The target is a DsrE family protein from Secundilactobacillus: MEIKILIHVDQLDRISEMTSNLTNLLNYRTNHPDDHLAVIVVLNGDAIMATLMPSFRQRVTAFLHAPDVAFHACNNSLNSHGTNPGQLQSGVEVVEAGVVDLAIRQDRGFRYIKP

The starting design is a 94-residue minibinder: SMTKKEEVELFESLFKEIIEAKSKEELRKRVEKFEEEAKKSQDEKVKKRAVQYVRLLKGLPKEVEKQGVSEEEFLKEVKEYVKGLLEILKKEFS

The two are predicted to dock like this:
Amino acid sequence: MEIKILIHVDQLDRISEMTSNLTNLLNYRTNHPDDHLAVIVVLNGDAIMATLMPSFRQRVTAFLHAPDVAFHACNNSLNSHGTNPGQLQSGVEVVEAGVVDLAIRQDRGFRYIKP
Amino acid sequence: SMTKKEEVELFESLFKEIIEAKSKEELRKRVEKFEEEAKKSQDEKVKKRAVQYVRLLKGLPKEVEKQGVSEEEFLKEVKEYVKGLLEILKKEFS
């Protein structure tokens, strides 16, 4: 079975819930090796500033070891917070507008989850 | 009344006070002080950024609290994060 999940985080205080969802999805994949998993985390709004948290950076590095996990950062949100793509750790993909990325991915069969 | 430059210097100083907090209670009080000054800010661009920083300074401690770390680790995490905000402020208004 192909399982495509789109995790949308737009609040800075929801990172732990995002992490719990990712952990549960990866555990599910481990327990169901015949299922195909694709997970995209989209960060916009104030959640974009989680990229400055040392603990967040460490967690993202760990999650990106899994080939079925991707992180997308909204460039418009970076700009509105006075930062830019150069502040992002390696492996985080930049998208022009988070809401557009969400729409495109849902058209591609990703199921929307807001933790 | 304060100039734009003086307001920026005030917020830089307030960030430094938050970075030096020695307890969760001291951190909370210093964030409250930052919020009070953000409300008084006169420069439109500085105020818009300061109000945004208030949301971040309130949101980050809540997230770190959920991680269940010691007070020492909590303060270390918040300190590094606020140093990042200070660098953004300096770069934007330099």

The target site has a hydrophobic patch made of Leu12, Met49, Leu52 and Met53. Around it lie the target's Asp13 to Glu17 stretch, Pro54 and Ser55, and a polar group of Asp46, Ser80 and His81. The binder covers this surface with its third and fourth helices. All structures and binding changes described here are computational predictions, not experimental observations.

## Variant 1: Leu60Val/Tyr81Gln

If Leu60Val/Tyr81Gln is made, binding is predicted to be far poorer. In helix 4, binder Tyr81 rests against target Met49, Leu52 and Met53, whereas glutamine leaves them to hydrogen-bond with target Ser55. In helix 3, Val60 loses leucine's contact with target Met53, and the binder shifts. Lost hydrophobic packing is a plausible cause, though this variant alone cannot separate the two substitutions.

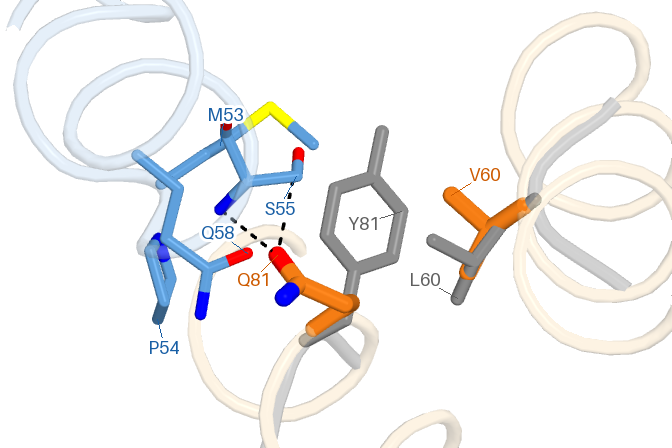
Tyr81Gln and Leu60Val near target Met53, Pro54 and Ser55, with the old binder laid onto the new pose, old side chains gray, new ones orange and target residues blue. Dashes in these pictures mark polar contacts in a single prediction; the discussion ignores those that don't recur across predictions.

## Variant 2: Leu85Asn

The Leu85Asn variant's predicted affinity sinks far below that of the starting design. Binder Leu85, in helix 4, only grazes target Met49 and Leu52, yet with asparagine the binder cannot be placed reliably. A polar amide may be costly beside this hydrophobic patch, or may weaken the helix.

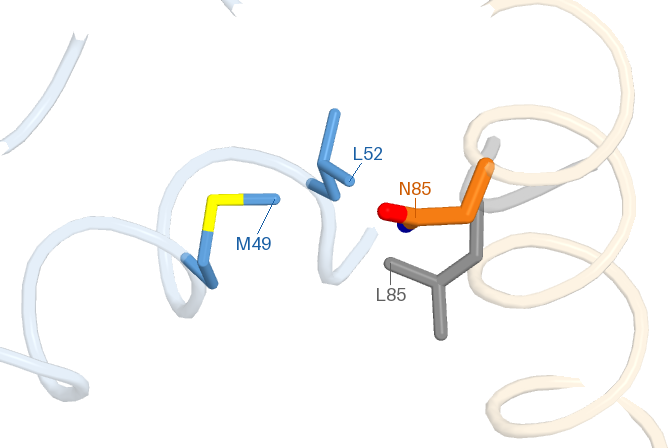
Leu85Asn laid onto the earlier design's pose, beside target Met49 and Leu52.

## Variant 3: Leu85Tyr

If the binder undergoes Leu85Tyr, the complex is expected to form less readily. Tyrosine sits more fully against target Met49 than leucine does, so the contacts do not explain the loss. Taken with the asparagine result, this suggests a position suited to a nonpolar side chain of moderate size.

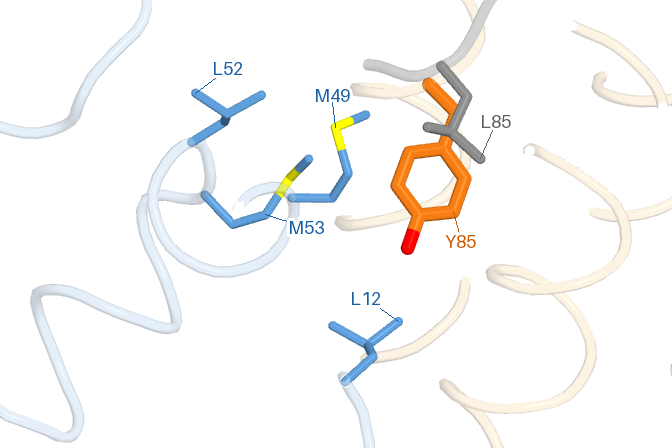
Leu85Tyr with target Leu12, Met49, Leu52 and Met53.

## Variant 4: Leu60Val

With Leu60Val alone, modelled binding is better. Valine keeps the contact with target Met53 and adds target Leu12, suggesting that a shorter side chain fits the patch more comfortably. Binder Tyr81 gains a hydrogen bond to the backbone of target Met49, while binder Leu56 parts from target His81. This becomes the best design so far, and it points to Tyr81Gln as the damaging half of the first variant.

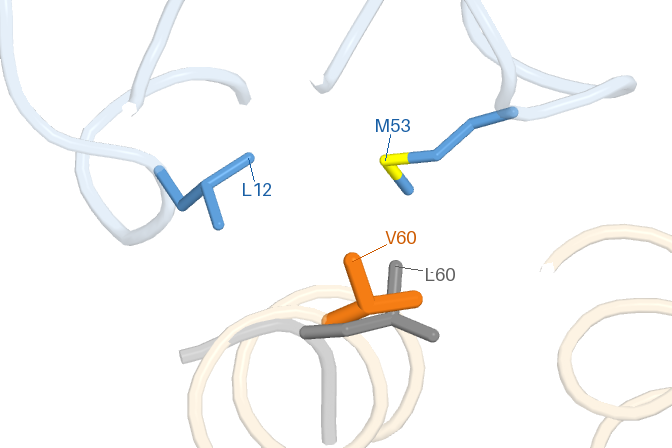
Leu60Val beside target Leu12 and Met53.

## Variant 5: Glu92Ser

The Glu92Ser variant's computed affinity stays about level with the best design so far. Either residue, near the end of helix 4, only brushes target Gly82. Binder Gln52 gains a hydrogen bond to target His81 while binder Arg49 loses its hold on target Ser80 and His81. The substitution is not kept.

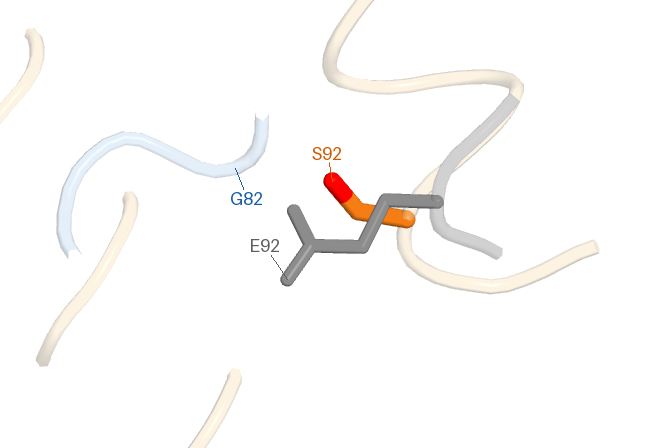
Glu92Ser near target Gly82.

## Variant 6: Leu56Trp/Lys91Thr

After Leu56Trp/Lys91Thr, the complex is predicted to form less readily. Binder Leu56, in helix 3, lies against target Leu12, Asp46 and Met49. Tryptophan hydrogen-bonds to Asp46 and reaches target His81, but gives up Leu12. Binder Gln52 and Tyr81 lose hydrogen bonds to the target backbone, and Tyr81 leaves target Met53. Binder position 91 makes no lasting contact either way, so the bulky ring is the likelier cause, though it is not tested alone.

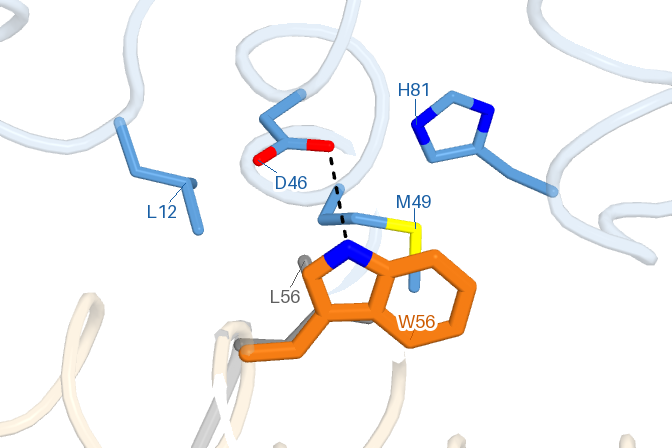
Leu56Trp among target Leu12, Asp46, Met49 and His81.

## Variant 7: Glu63Lys

If Glu63Lys is made, binding is expected to be far poorer. Binder Glu63, in helix 3, nestles against target Ile15 and Ser16, hydrogen-bonding to both the backbone and side chain of Ser16. With lysine, no dependable binding arrangement emerges. Although target Glu17 is nearby, this spot seems to need a hydrogen-bond acceptor more than a positive charge.

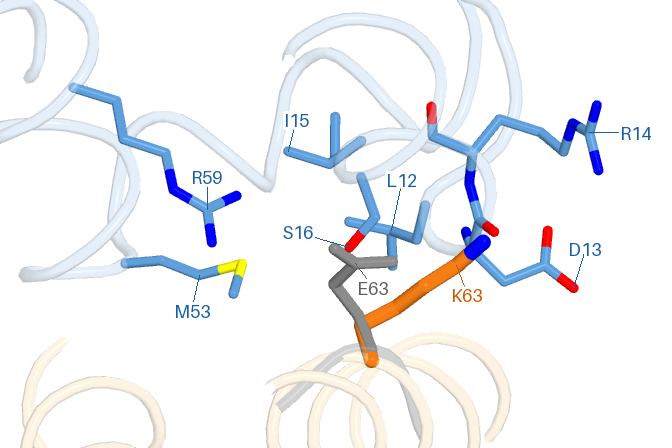
Glu63Lys laid onto the earlier design's pose, near target Asp13, Arg14, Ile15 and Ser16.

## Variant 8: Arg49Asn/Glu63Asn

The Arg49Asn/Glu63Asn variant's predicted affinity falls far below the best design so far. In helix 3, Asn49 loses arginine's contacts with target Ser80 and His81, and Asn63 only skims the surface, without the hydrogen bonds to target Ser16. The salt bridge from binder Lys66 to target Glu17 also goes. Both asparagines may be too short, but their shares of the loss are unknown.

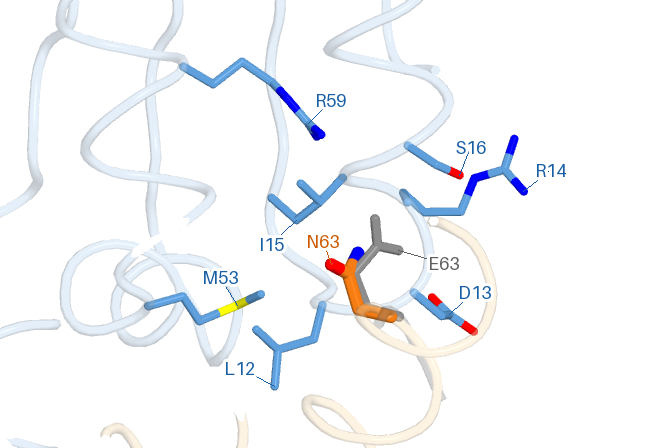
Glu63Asn with target Leu12, Ile15, Ser16 and Met53.

## Variant 9: Glu77Asp

With Glu77Asp, the modelled complex forms less readily. Binder Glu77, in helix 4, lies against target Pro54 and hydrogen-bonds to the backbone and side chain of target Ser55. Aspartate has the same charge but is one carbon shorter and hardly reaches either residue, so length appears to matter. Binder Glu63 also loses part of its grip on target Ile15 and Ser16.

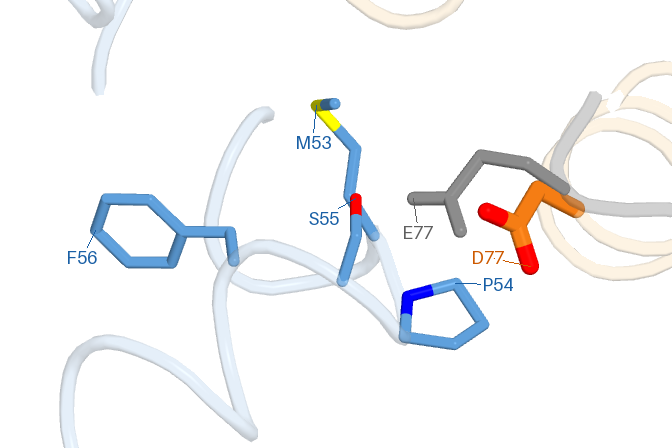
Glu77Asp beside target Pro54 and Ser55.

## Variant 10: Lys91Ala

If Lys91Ala is made, predicted binding is comparable. Neither side chain at this helix 4 position holds a contact with the target. Contacts shift around binder Leu56 and Glu63 with little net effect, and Leu60Val remains the only substitution carried forward.

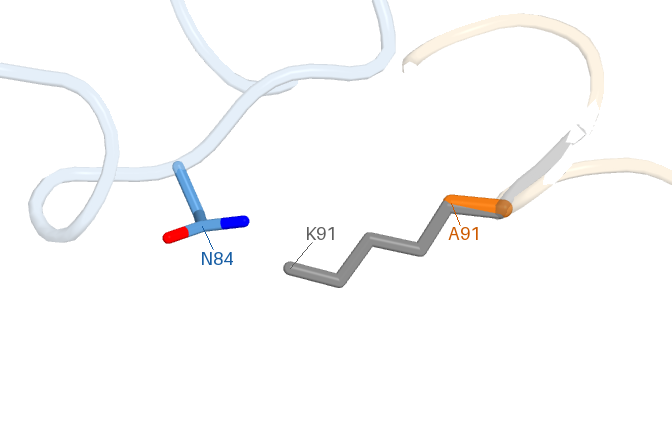
Lys91Ala with target Asn84.

## Variant 11: Val60Ala/Tyr81Phe

The Val60Ala/Tyr81Phe variant's predicted affinity rises above the best design so far. Lacking a hydroxyl, binder Phe81 gives up the hydrogen bond to the backbone of target Met49, but it covers target Leu12 as well as Met49, Leu52 and Met53. Binder Ala60 retreats to a light touch on Leu12, and binder Glu63 picks up Met53. Alanine may leave the ring room to settle, though neither substitution can be credited alone. Both are carried forward.

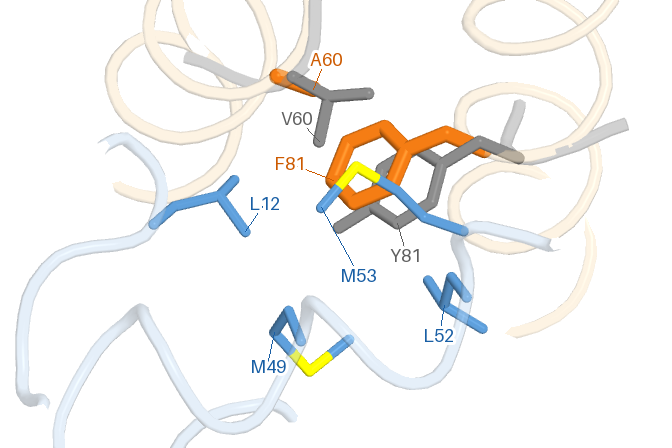
Tyr81Phe and Val60Ala with target Leu12, Met49, Leu52 and Met53.

## Variant 12: Gln52Glu/Phe81Trp

If the binder undergoes Gln52Glu/Phe81Trp, the complex is expected to form less readily. In helix 3, Glu52 stays against target His81 but loses glutamine's hydrogen bonds to it and to the backbone of target Ser80, perhaps because a carboxylate cannot donate them. Binder Trp81 trades packing against target Met49 for a hydrogen bond to its backbone, and binder Leu85 leaves target Leu52. Either the lost amide or the larger ring could be responsible.

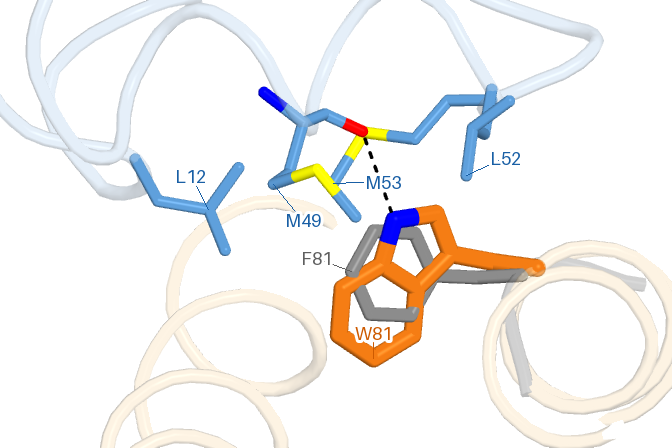
Phe81Trp with target Leu12, Met49, Leu52 and Met53.

## Variant 13: Arg55Tyr

With Arg55Tyr, binding is predicted to be comparable. Binder Arg55, in helix 3, forms a salt bridge with target Asp46, which tyrosine scarcely contacts. The bridge seems to contribute little, as is common when water competes for charged groups. Arginine stays.

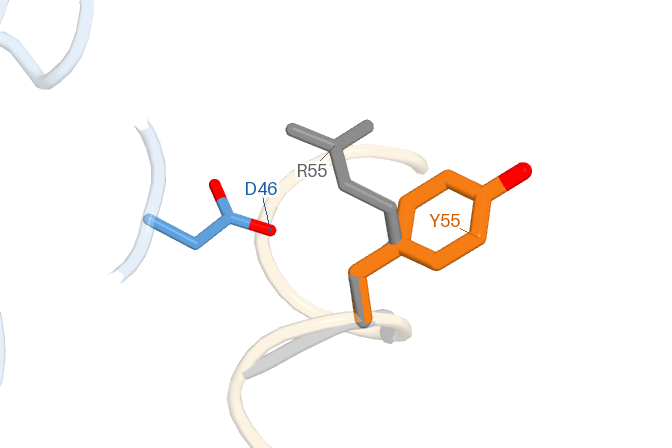
Arg55Tyr near target Asp46.

## Variant 14: Phe15Leu/Glu17Ala

The Phe15Leu/Glu17Ala variant's modelled affinity stays roughly level with the best design so far. Both binder positions are in helix 1 and make no sustained target contact before or after. Binder Gln52 loses its hydrogen bond to target His81 at no evident cost. Neither substitution is kept.

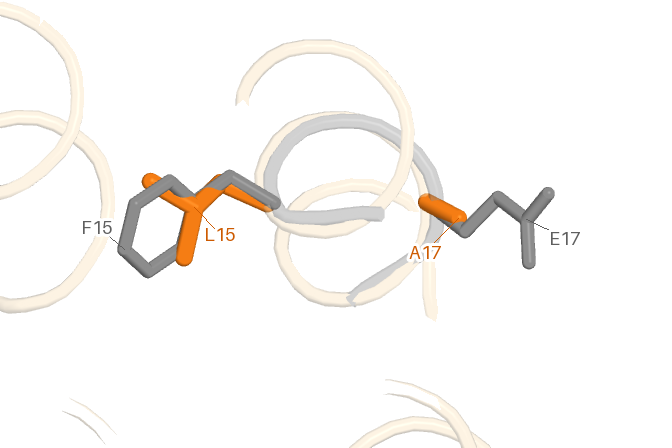
Binder substitutions Phe15Leu and Glu17Ala, with no target residue close enough to draw.

## Variant 15: Phe15Leu

With Phe15Leu alone, the complex is predicted to form about as readily. Binder Leu15 remains off the interface, the same Gln52 hydrogen bond disappears, and binder Ile88 gains contact with target Leu52. This suggests that the previous pair hides no opposing effects. The binder retains Phe15.

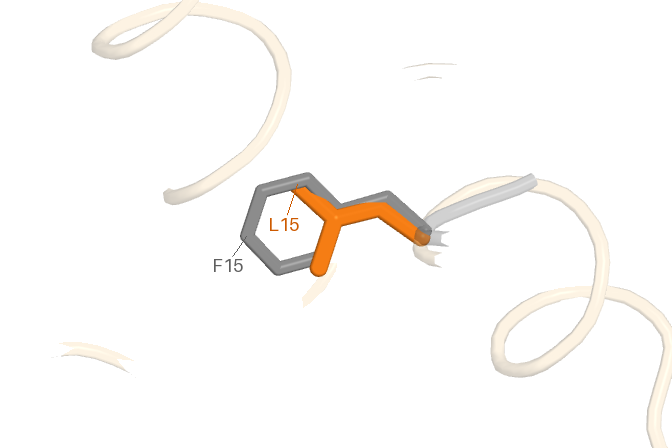
Phe15Leu, with no target residue near enough to show.

## Variant 16: Gly59Asp/Lys66Arg

If Gly59Asp/Lys66Arg is made, expected binding is comparable. In helix 3, Asp59 meets target Leu12 and Asp13 more fully than glycine does, but brings negative charge close to target Asp13 and Asp46. Binder Arg66 keeps lysine's hydrogen bond to the Asp13 backbone while losing contact with target Ser16 and the salt bridge to target Glu17. Gains and losses may cancel, or each may be small. The pair is not adopted.

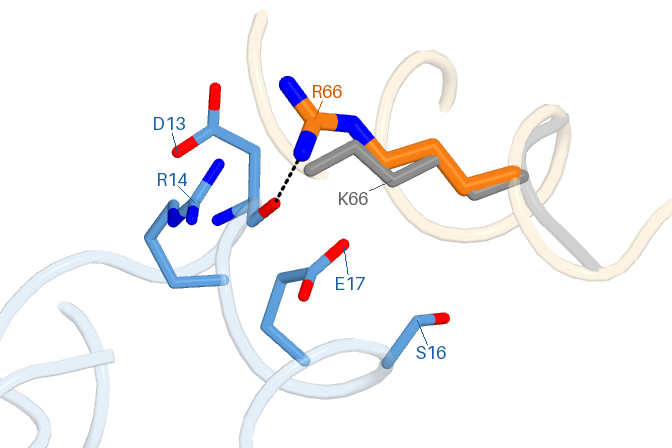
Lys66Arg with target Asp13, Arg14, Ser16 and Glu17.

## Variant 17: Arg49Gln/Glu63Tyr

The Arg49Gln/Glu63Tyr variant's computed affinity drops below the best design so far. Binder Gln49 lets go of target Ser80 and His81. Binder Tyr63 still leans on target Ile15 and Met53, but lacks glutamate's hydrogen bonds to Ile15 and Ser16. Losing these bonds fits the other results at position 63, although the loss of Arg49 may also contribute.

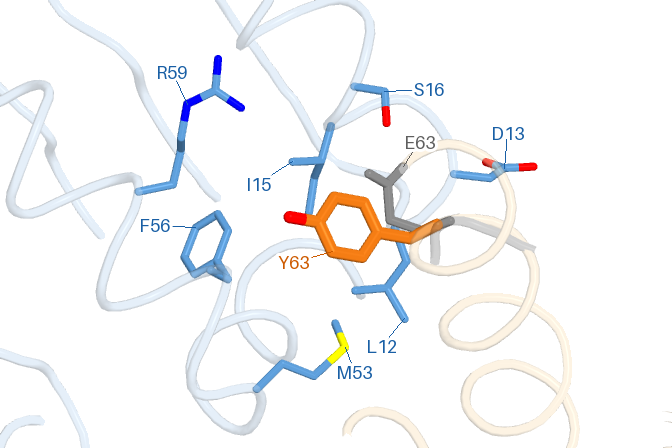
Glu63Tyr near target Ile15, Ser16 and Met53.

## The resulting design

The best design overall is variant 11, which differs from the start by Leu60Ala/Tyr81Phe and is predicted to bind far better, with a confidently modelled interface.

Its sequence is: SMTKKEEVELFESLFKEIIEAKSKEELRKRVEKFEEEAKKSQDEKVKKRAVQYVRLLKGAPKEVEKQGVSEEEFLKEVKEFVKGLLEILKKEFS

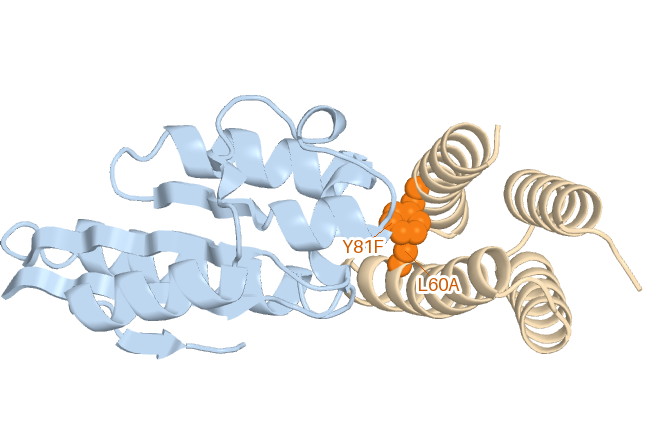
The whole final complex, with the target pale blue, the binder pale orange and the side chains that differ from the start as orange spheres.

The predictions favor a binder that covers target Leu12, Met49, Leu52 and Met53 with closely fitted nonpolar side chains. The best combination tried is phenylalanine at binder position 81 with a small alanine at 60, supported by leucines at 56 and 85. Polar amides at 81 or 85 are strongly disfavored. Extra bulk also looks unhelpful, as with tyrosine at 85 and possibly tryptophan at 56 or 81, each tryptophan having been tried only alongside another substitution.

Around the patch, the predictions favor side chains that reach the target's backbone. Binder Arg49 and Gln52 are worth retaining beside target Ser80 and His81, though neither is tested alone, while binder positions 15, 17, 55, 91 and 92 tolerate the substitutions tried. The clearest polar preferences are glutamate at binder position 63, facing target Ile15 and Ser16, and glutamate at 77, facing target Pro54 and Ser55. For predicted binding, avoid reversing the charge of the first or shortening the second.